# Substitutions in a minibinder against a hemerythrin-like protein

The starting design is an 85-residue minibinder that rests its first and fourth helices on a helical face of its target, a hemerythrin-like domain-containing protein from Pseudomonadota. All structures and outcomes here are predicted, not measured.

Target: MQYLDWKSEYKSGLECIDYEHKQLVNTINAVCENLAGKDAVEEVLEQLGLLYEKITTHFALEEKLMQEQQYHLYHGHKAQHAQLLENIRTMMDAYEDGSCDTCNKSLDECLISWFSQHFQTEHGIPIHFSDTSA

Starting design: MRYRVKMLLRAANKLIELAKNGEVDGELGERLRKAVEKLVRVAEEKGIDSEEFREALEEVKELVKKIPNSAELIYYYYFFENFMR

Modelled complex:
Amino acid sequence: MQYLDWKSEYKSGLECIDYEHKQLVNTINAVCENLAGKDAVEEVLEQLGLLYEKITTHFALEEKLMQEQQYHLYHGHKAQHAQLLENIRTMMDAYEDGSCDTCNKSLDECLISWFSQHFQTEHGIPIHFSDTSA
Amino acid sequence: MRYRVKMLLRAANKLIELAKNGEVDGELGERLRKAVEKLVRVAEEKGIDSEEFREALEEVKELVKKIPNSAELIYYYYFFENFMR
Repeated sequence: MQYLDWKSEYKSGLECIDYEHKQLVNTINAVCENLAGKDAVEEVLEQLGLLYEKITTHFALEEKLMQEQQYHLYHGHKAQHAQLLENIRTMMDAYEDGSCDTCNKSLDECLISWFSQHFQTEHGIPIHFSDTSA
Repeated sequence: MRYRVKMLLRAANKLIELAKNGEVDGELGERLRKAVEKLVRVAEEKGIDSEEFREALEEVKELVKKIPNSAELIYYYYFFENFMR
């Protein structure tokens, strides 16, 4: 079974975002572990739905901060956020339809790939926010 | 009912609760409640792919923008914005 290890290269540098990222790592790993050896569609959908809601909350925080700070890569990050949410919605639909064609890999491999990429793209974002001393 | 629609209905009900609980100014909160109830009705009657749904969703989005102390409502705005592909 694969799962996501927290790495220093995932650190954004902003404590509230990093706390949220660590909680997301725990949630993703719990989803992967709870689904190991289980094929019940209802359990998969409930876990993905919970994850989707937590991710939406996290993205809302990030996008608000990026807009307030006039972060120059905001639109690119917003597009990546939208794609990740769509990936999860597509996976939920595939499970509900009885076809798992969203990825040729296991569910845990897909989640780990998507979220490790997300965390890496957010490494160092506060450099542009926190230039101003407190 | 598609699971994604169940998620939409759950989010809409929470937003209505936030508007009723005094998290929003009375008149603006009532407008938001009515707009969200319309959104739910349109989603059920016309489907989330309909132009009517998109119009109802835009009305909810515009009302949330008018609530300056609505950090929790900003979350639901982002939820509805990203619900569509």

Binder Arg2, Arg4 and Arg10 pair with target carboxylates, while Tyr3 and Met7 meet target Met92. On helix 4, binder Tyr78 lies against target Phe59, Ala60 and Glu63, and Phe79 against target Tyr52. Each candidate substitutes binder residues in the working design, the best so far.

## Serine 50 to threonine, tyrosine 75 to glutamine, methionine 84 to glutamate

Tyr75 rests on target Thr56 and Thr57, Met84 grazes Arg89, and Ser50 has no steady partner. The candidate scores level with the start and is set aside. Gln75 keeps Thr57 while binder Tyr78 picks up Thr56, so the ring at 75 seems dispensable.

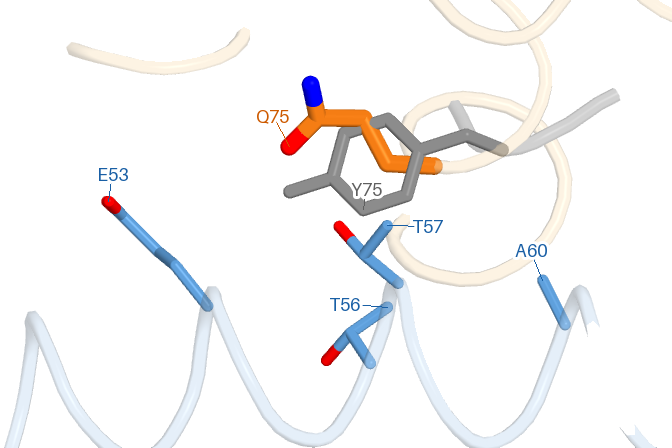
Tyrosine 75 (gray) to glutamine (orange), with target Thr56 and Thr57 (blue). In every panel, a dashed line is a polar contact in that particular model; the discussion ignores those that don't recur across predictions.

## Alanine 71 to valine, glutamate 81 to aspartate

Glu81 forms a salt bridge with target Lys78; Ala71 makes no lasting contact. The predicted effect is neutral, and neither substitution is kept. The shorter Asp81 hardly reaches Lys78, suggesting the bridge contributes little.

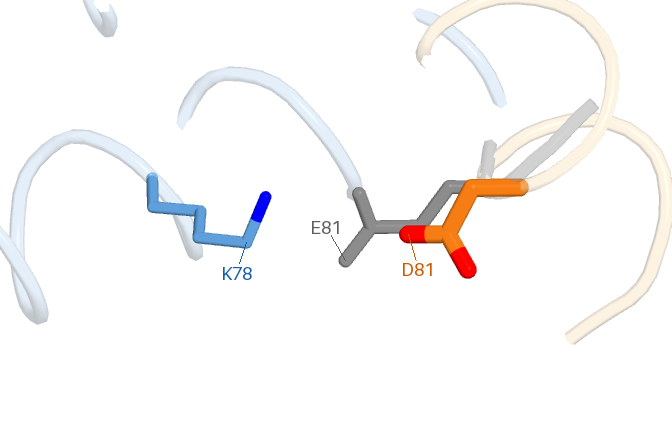
Glutamate 81 to aspartate, with target Lys78.

## Methionine 7 to leucine, tyrosine 78 to histidine

Met7 covers target Gly49, Tyr52 and Met92; Tyr78 covers Phe59, Ala60 and Glu63. The result is about even, so the start stays. Leu7 loses Tyr52 and His78 loses Phe59, perhaps offset by new contacts, including a hydrogen bond from His78 to Glu63.

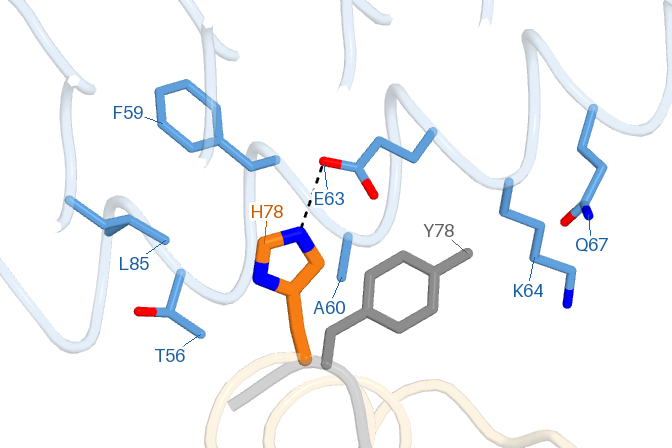
Tyrosine 78 to histidine, with target Phe59, Ala60 and Glu63.

## Tyrosine 3 to histidine, asparagine 82 to aspartate

Tyr3 touches target Leu45, Met92 and Glu96; Asn82 touches Leu85 and Arg89. The predicted effect is strongly negative. No reliable placement emerges, so contacts cannot explain the loss.

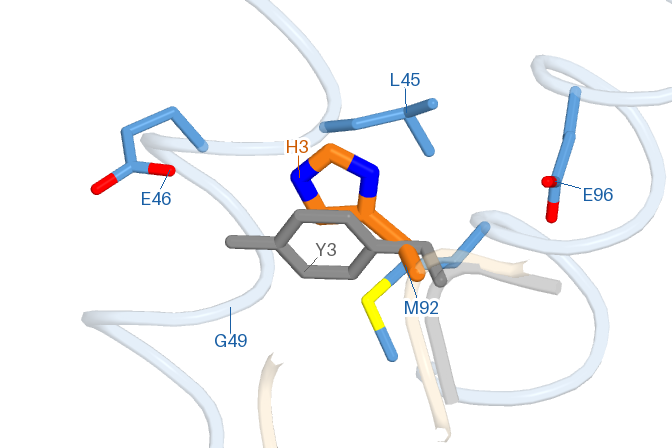
Tyrosine 3 to histidine, with target Leu45, Met92 and Glu96.

## Asparagine 82 to tyrosine, phenylalanine 83 to tryptophan

Asn82 has a backbone hydrogen bond with target Arg89, and Phe83 brushes Tyr52 and Arg89. This pair scores below the working design. Its docking is uncertain, though two enlarged neighbours may be hard to accommodate.

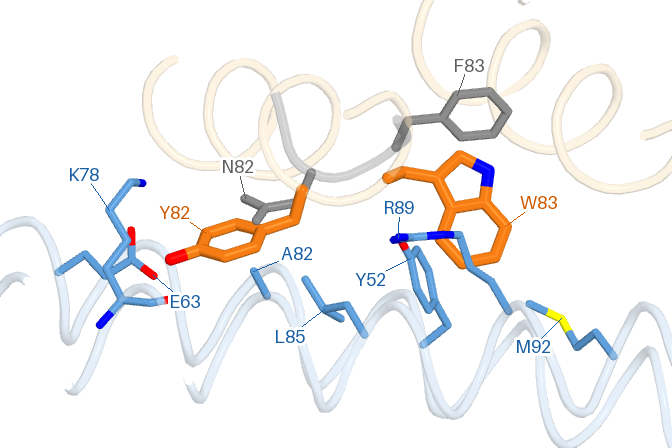
Asparagine 82 to tyrosine and phenylalanine 83 to tryptophan, overlaid on the earlier pose beside target Tyr52 and Arg89.

## Methionine 7 to arginine, arginine 10 to methionine, asparagine 82 to valine

Met7 sits against target Tyr52 and Met92, Arg10 pairs with Glu53, and Asn82 meets Leu85. The candidate scores far below the working design. Without a dependable pose, burying a charge and removing a salt bridge are only possible causes.

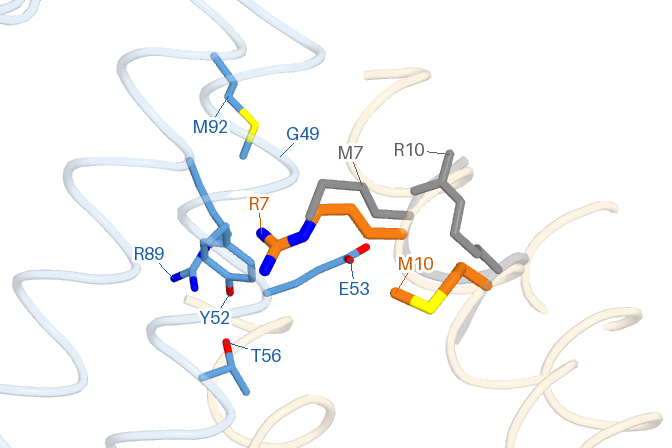
Methionine 7 to arginine and arginine 10 to methionine, overlaid on the earlier pose beside target Tyr52 and Glu53.

## Tyrosine 3 to isoleucine, alanine 11 to glutamine, asparagine 82 to histidine

Tyr3 lies on target Leu45 and Met92, Asn82 lies on Leu85, and Ala11 has no steady partner. The predicted effect is positive, and all three are carried forward. Ile3 adds packing against target Glu96, Gln11 grazes Glu53, and His82 adds Ala82 and a backbone hydrogen bond with Tyr52. Binder Lys6 and Arg10 now pair with target Glu46. Helix 1 may sit better, but no single substitution can take the credit.

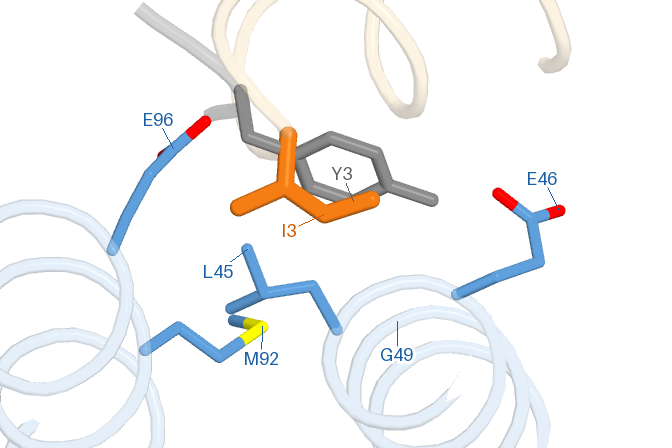
Tyrosine 3 to isoleucine, with target Leu45, Met92 and Glu96.

## Glutamate 23 to glycine, alanine 71 to valine, tyrosine 75 to glutamine

Only Tyr75 holds the target, at Thr56 and Thr57. This candidate scores above the working design and replaces it. Gln75 hydrogen bonds to Thr57, and Val71 brushes target Lys64. Both appeared in neutral candidates, so the gain may depend on their combination, Gly23 or the newly adopted residues.

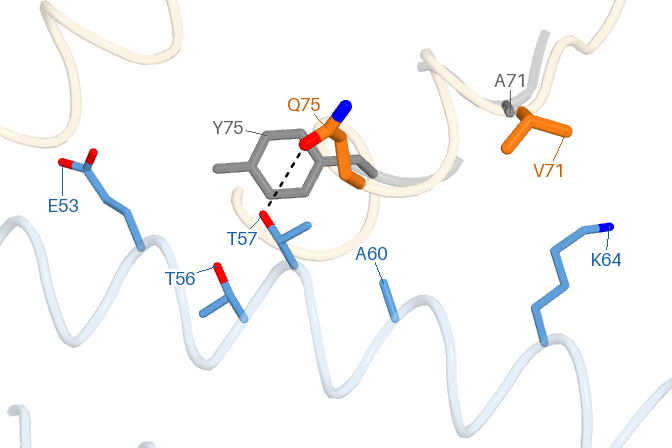
Tyrosine 75 to glutamine and alanine 71 to valine, with target Thr57 and Lys64.

## Isoleucine 67 to alanine, tyrosine 76 to leucine

Neither Ile67, in a loop, nor Tyr76, on helix 4, steadily contacts the target. The predicted effect is positive, and both substitutions are kept. The new residues also stay off the interface, but Gln75 now bonds to the backbone of target Thr57 and Phe79 reaches Thr56. The benefit is probably indirect.

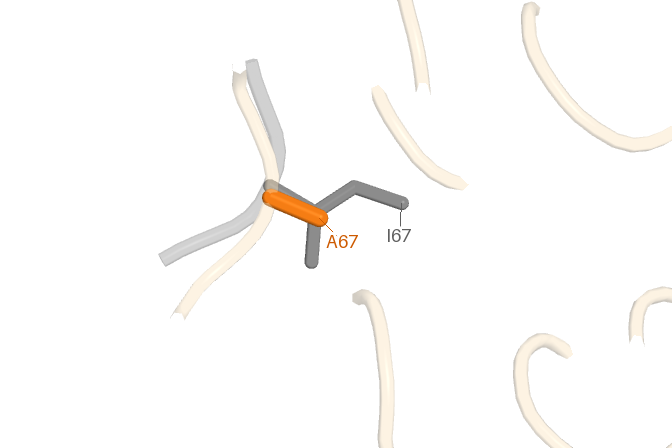
Isoleucine 67 to alanine, with no target residue near enough to draw.

## Arginine 2 to lysine, arginine 4 to tyrosine, arginine 10 to glutamate

Arg2 pairs with target Glu96 and Asp97, Arg4 with Asp93, and Arg10 with Glu46 and Glu53. A large negative effect is predicted. Those salt bridges vanish, and Glu10 faces the like-charged Glu53. Hydrogen bonds from Tyr4 apparently cannot replace the lost charge pairing.

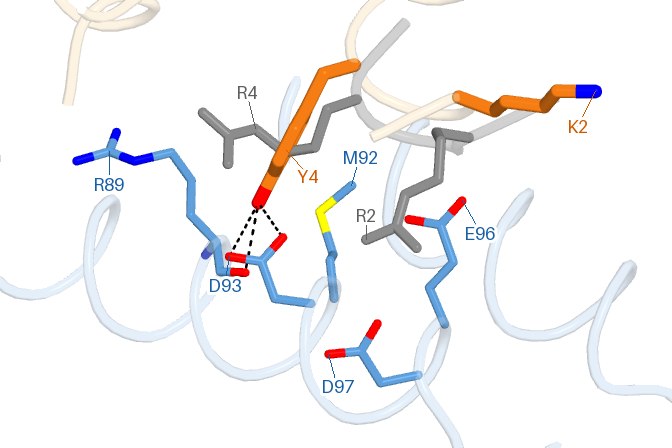
Arginine 4 to tyrosine and arginine 2 to lysine, with target Asp93, Glu96 and Asp97.

## Arginine 4 to threonine, glutamine 11 to histidine, histidine 82 to phenylalanine

Arg4 bridges to target Asp93, Gln11 now hydrogen bonds to Glu53, and His82 rests on Ala82 and Leu85. The trio scores far below the working design. Phe82 shifts toward target Met92, Thr4 holds nothing, and binder Arg2 loses its bridges. Releasing the acidic patch is a likely cost.

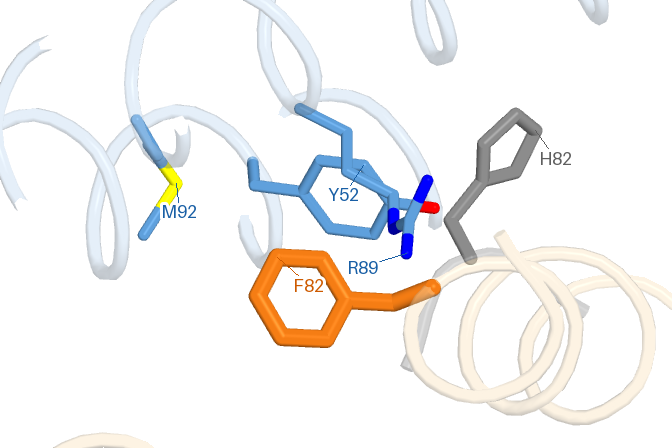
Histidine 82 to phenylalanine, the old binder overlaid on the new pose, with target Tyr52, Arg89 and Met92.

## Glutamine 11 to phenylalanine, glutamine 75 to phenylalanine, phenylalanine 83 to leucine

The glutamines hydrogen bond to target Glu53 and Thr57, while Phe83 skims Tyr52 and Arg89. The predicted effect is sharply negative. Leu83 meets Tyr52, and the new rings touch Glu53 and Thr57 without hydrogen bonding, which may suit these polar sites poorly.

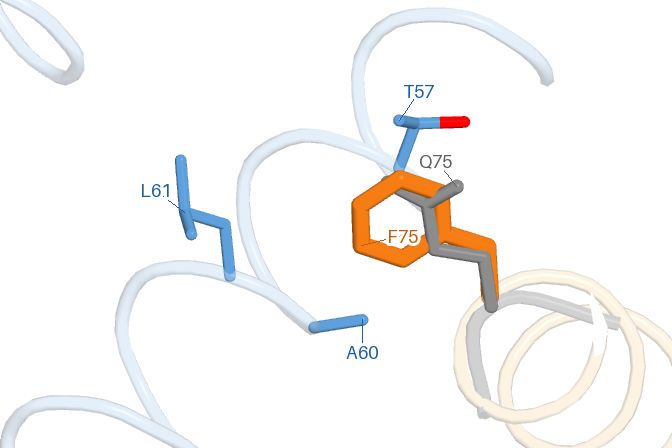
Glutamine 75 to phenylalanine, with target Thr57 and Ala60.

## Arginine 4 to isoleucine, glutamine 75 to threonine, histidine 82 to asparagine

Arg4 engages target Asp93, Gln75 bonds to Thr57, and His82 spans Tyr52, Ala82, Leu85 and Arg89. This combination scores far below the working design. Thr75 lacks the hydrogen bond, Asn82 keeps only Leu85 and Arg89, and binder positions 2 and 4 again lose their salt bridges, plausibly a major cost.

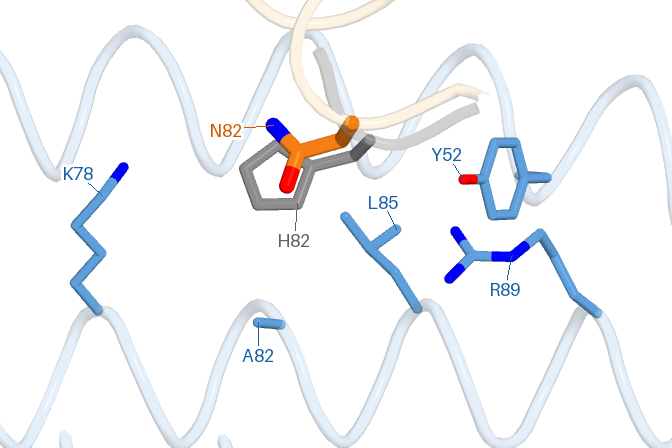
Histidine 82 to asparagine, with target Tyr52, Leu85 and Arg89.

## Arginine 2 to methionine, phenylalanine 79 to valine, arginine 85 to lysine

Arg2 pairs with target Glu96 and Asp97, Phe79 covers Tyr52 and Thr56, and Arg85 grazes Glu86 and Arg89. The prediction is strongly negative. Met2 and Val79 scarcely reach the target, while Lys85 behaves like its predecessor. Lost charge and lost aromatic packing could both contribute.

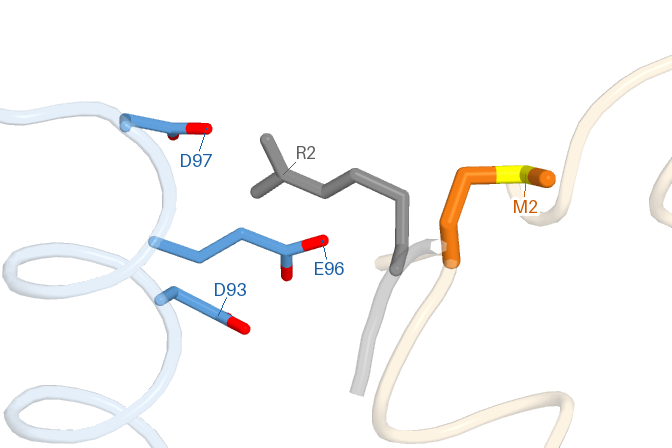
Arginine 2 to methionine, with target Glu96 and Asp97.

## Serine 70 to aspartate, glutamine 75 to phenylalanine, tyrosine 78 to glutamate

Tyr78 spreads over target Thr56, Phe59, Ala60 and Leu85 and hydrogen bonds to Glu63. Gln75 bonds to target Thr57; Ser70 has no steady partner. The candidate scores far below the working design. Glu78 pairs with target Lys78 but gives up the ring's packing and approaches Glu63, probably a poor trade. Phe75 again lacks the hydrogen bond.

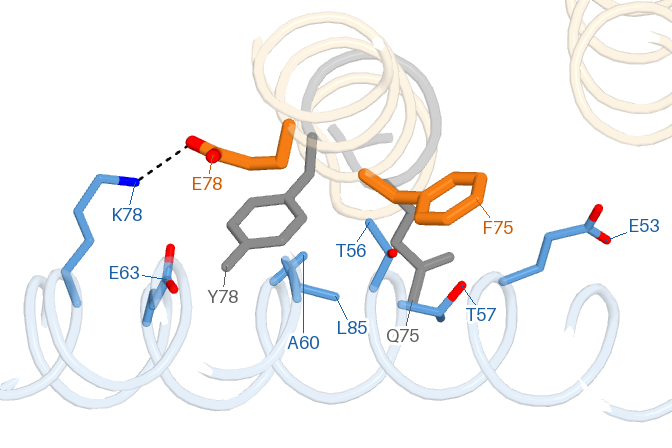
Tyrosine 78 to glutamate and glutamine 75 to phenylalanine, with target Thr57, Glu63 and Lys78.

## Isoleucine 3 to tyrosine, valine 40 to lysine, glutamate 72 to aspartate

Only Ile3 engages the target, at Leu45, Gly49, Met92 and Glu96. The predicted effect is negative. Tyr3 gains target Glu46 but leaves Met92, suggesting isoleucine fits better, although Lys40 could also disturb the binder's fold.

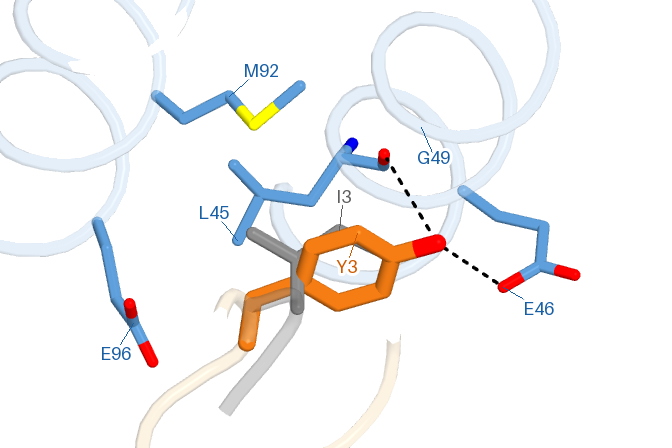
Isoleucine 3 to tyrosine, with target Leu45, Glu46 and Met92.

## Alanine 19 to valine, valine 71 to leucine, histidine 82 to asparagine

His82 lies against target Ala82 and Leu85; the others lack steady contacts. The candidate scores about level and is not adopted. Asn82 retains Leu85 and the backbone hydrogen bonds with target Tyr52 and Arg89, which may be enough. The earlier loss involving Asn82 therefore probably owed more to its companions.

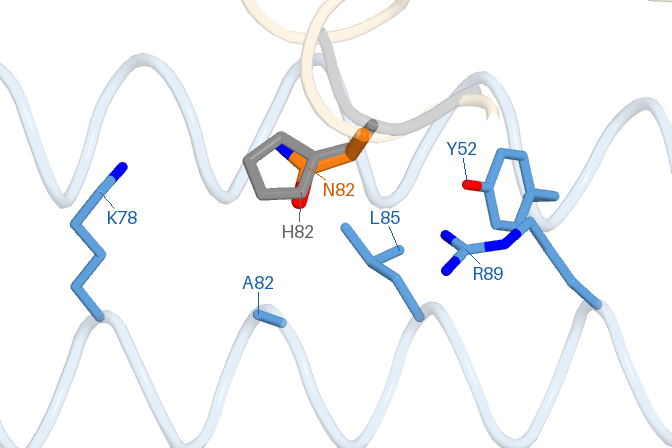
Histidine 82 to asparagine, with target Tyr52, Ala82 and Leu85.

## Isoleucine 3 to valine, glutamine 75 to methionine, histidine 82 to phenylalanine

Ile3 reaches target Leu45, Gly49, Met92 and Glu96, Gln75 bonds to Thr57, and His82 bonds with Tyr52 and Arg89. The predicted effect is heavily negative. Val3 touches only target Leu45 and Glu46, all three positions lose their hydrogen bonds, and binder Arg2 loses its bridges. The nonpolar replacements may shift the whole binder.

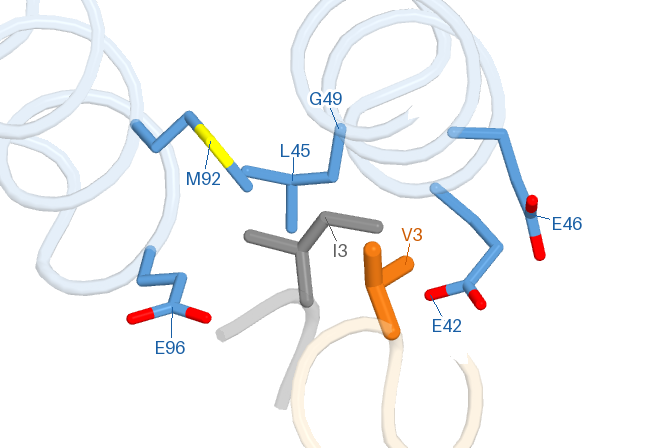
Isoleucine 3 to valine, with target Leu45, Glu46 and Met92.

## What this target wants

The best design scores far above the start and has a confidently predicted interface. It carries Ile3, Gln11, Gly23, Ala67, Val71, Gln75, Leu76 and His82.

Final design: MRIRVKMLLRQANKLIELAKNGGVDGELGERLRKAVEKLVRVAEEKGIDSEEFREALEEVKELVKKAPNSVELIQLYYFFEHFMR

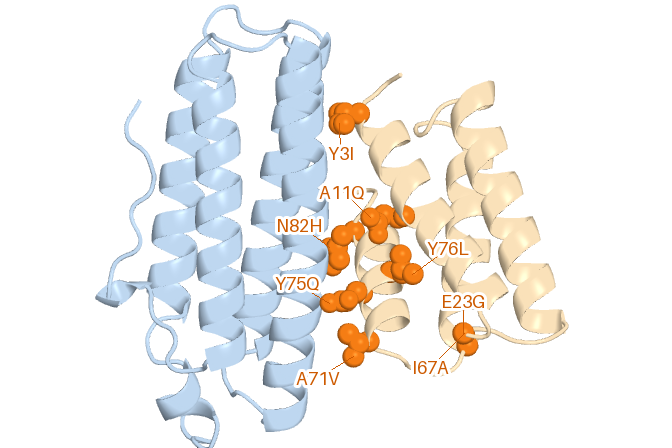
The final complex, with the target pale blue, the binder pale orange and the changed side chains as orange spheres.

Because substitutions came in groups, preferences at single positions are inferences. The predictions favor arginines at binder positions 2, 4 and 10, facing target Glu96, Asp97, Asp93, Glu46 and Glu53. Every candidate that removes one scores far lower. Among those charges, they favor nonpolar side chains over target Gly49 and Met92: isoleucine at 3, and methionine or perhaps leucine at 7.

On helix 4, they favor aromatic rings at 78 and 79, and histidine or asparagine at 82. Glutamines at binder positions 11 and 75 supply hydrogen bonds to target Glu53 and Thr57, and residues outside the interface also merit attention. The predictions disfavor acidic side chains beside target Glu53 or Glu63, phenylalanine or tyrosine at binder position 82, and trading the glutamines' hydrogen bonds for nonpolar bulk.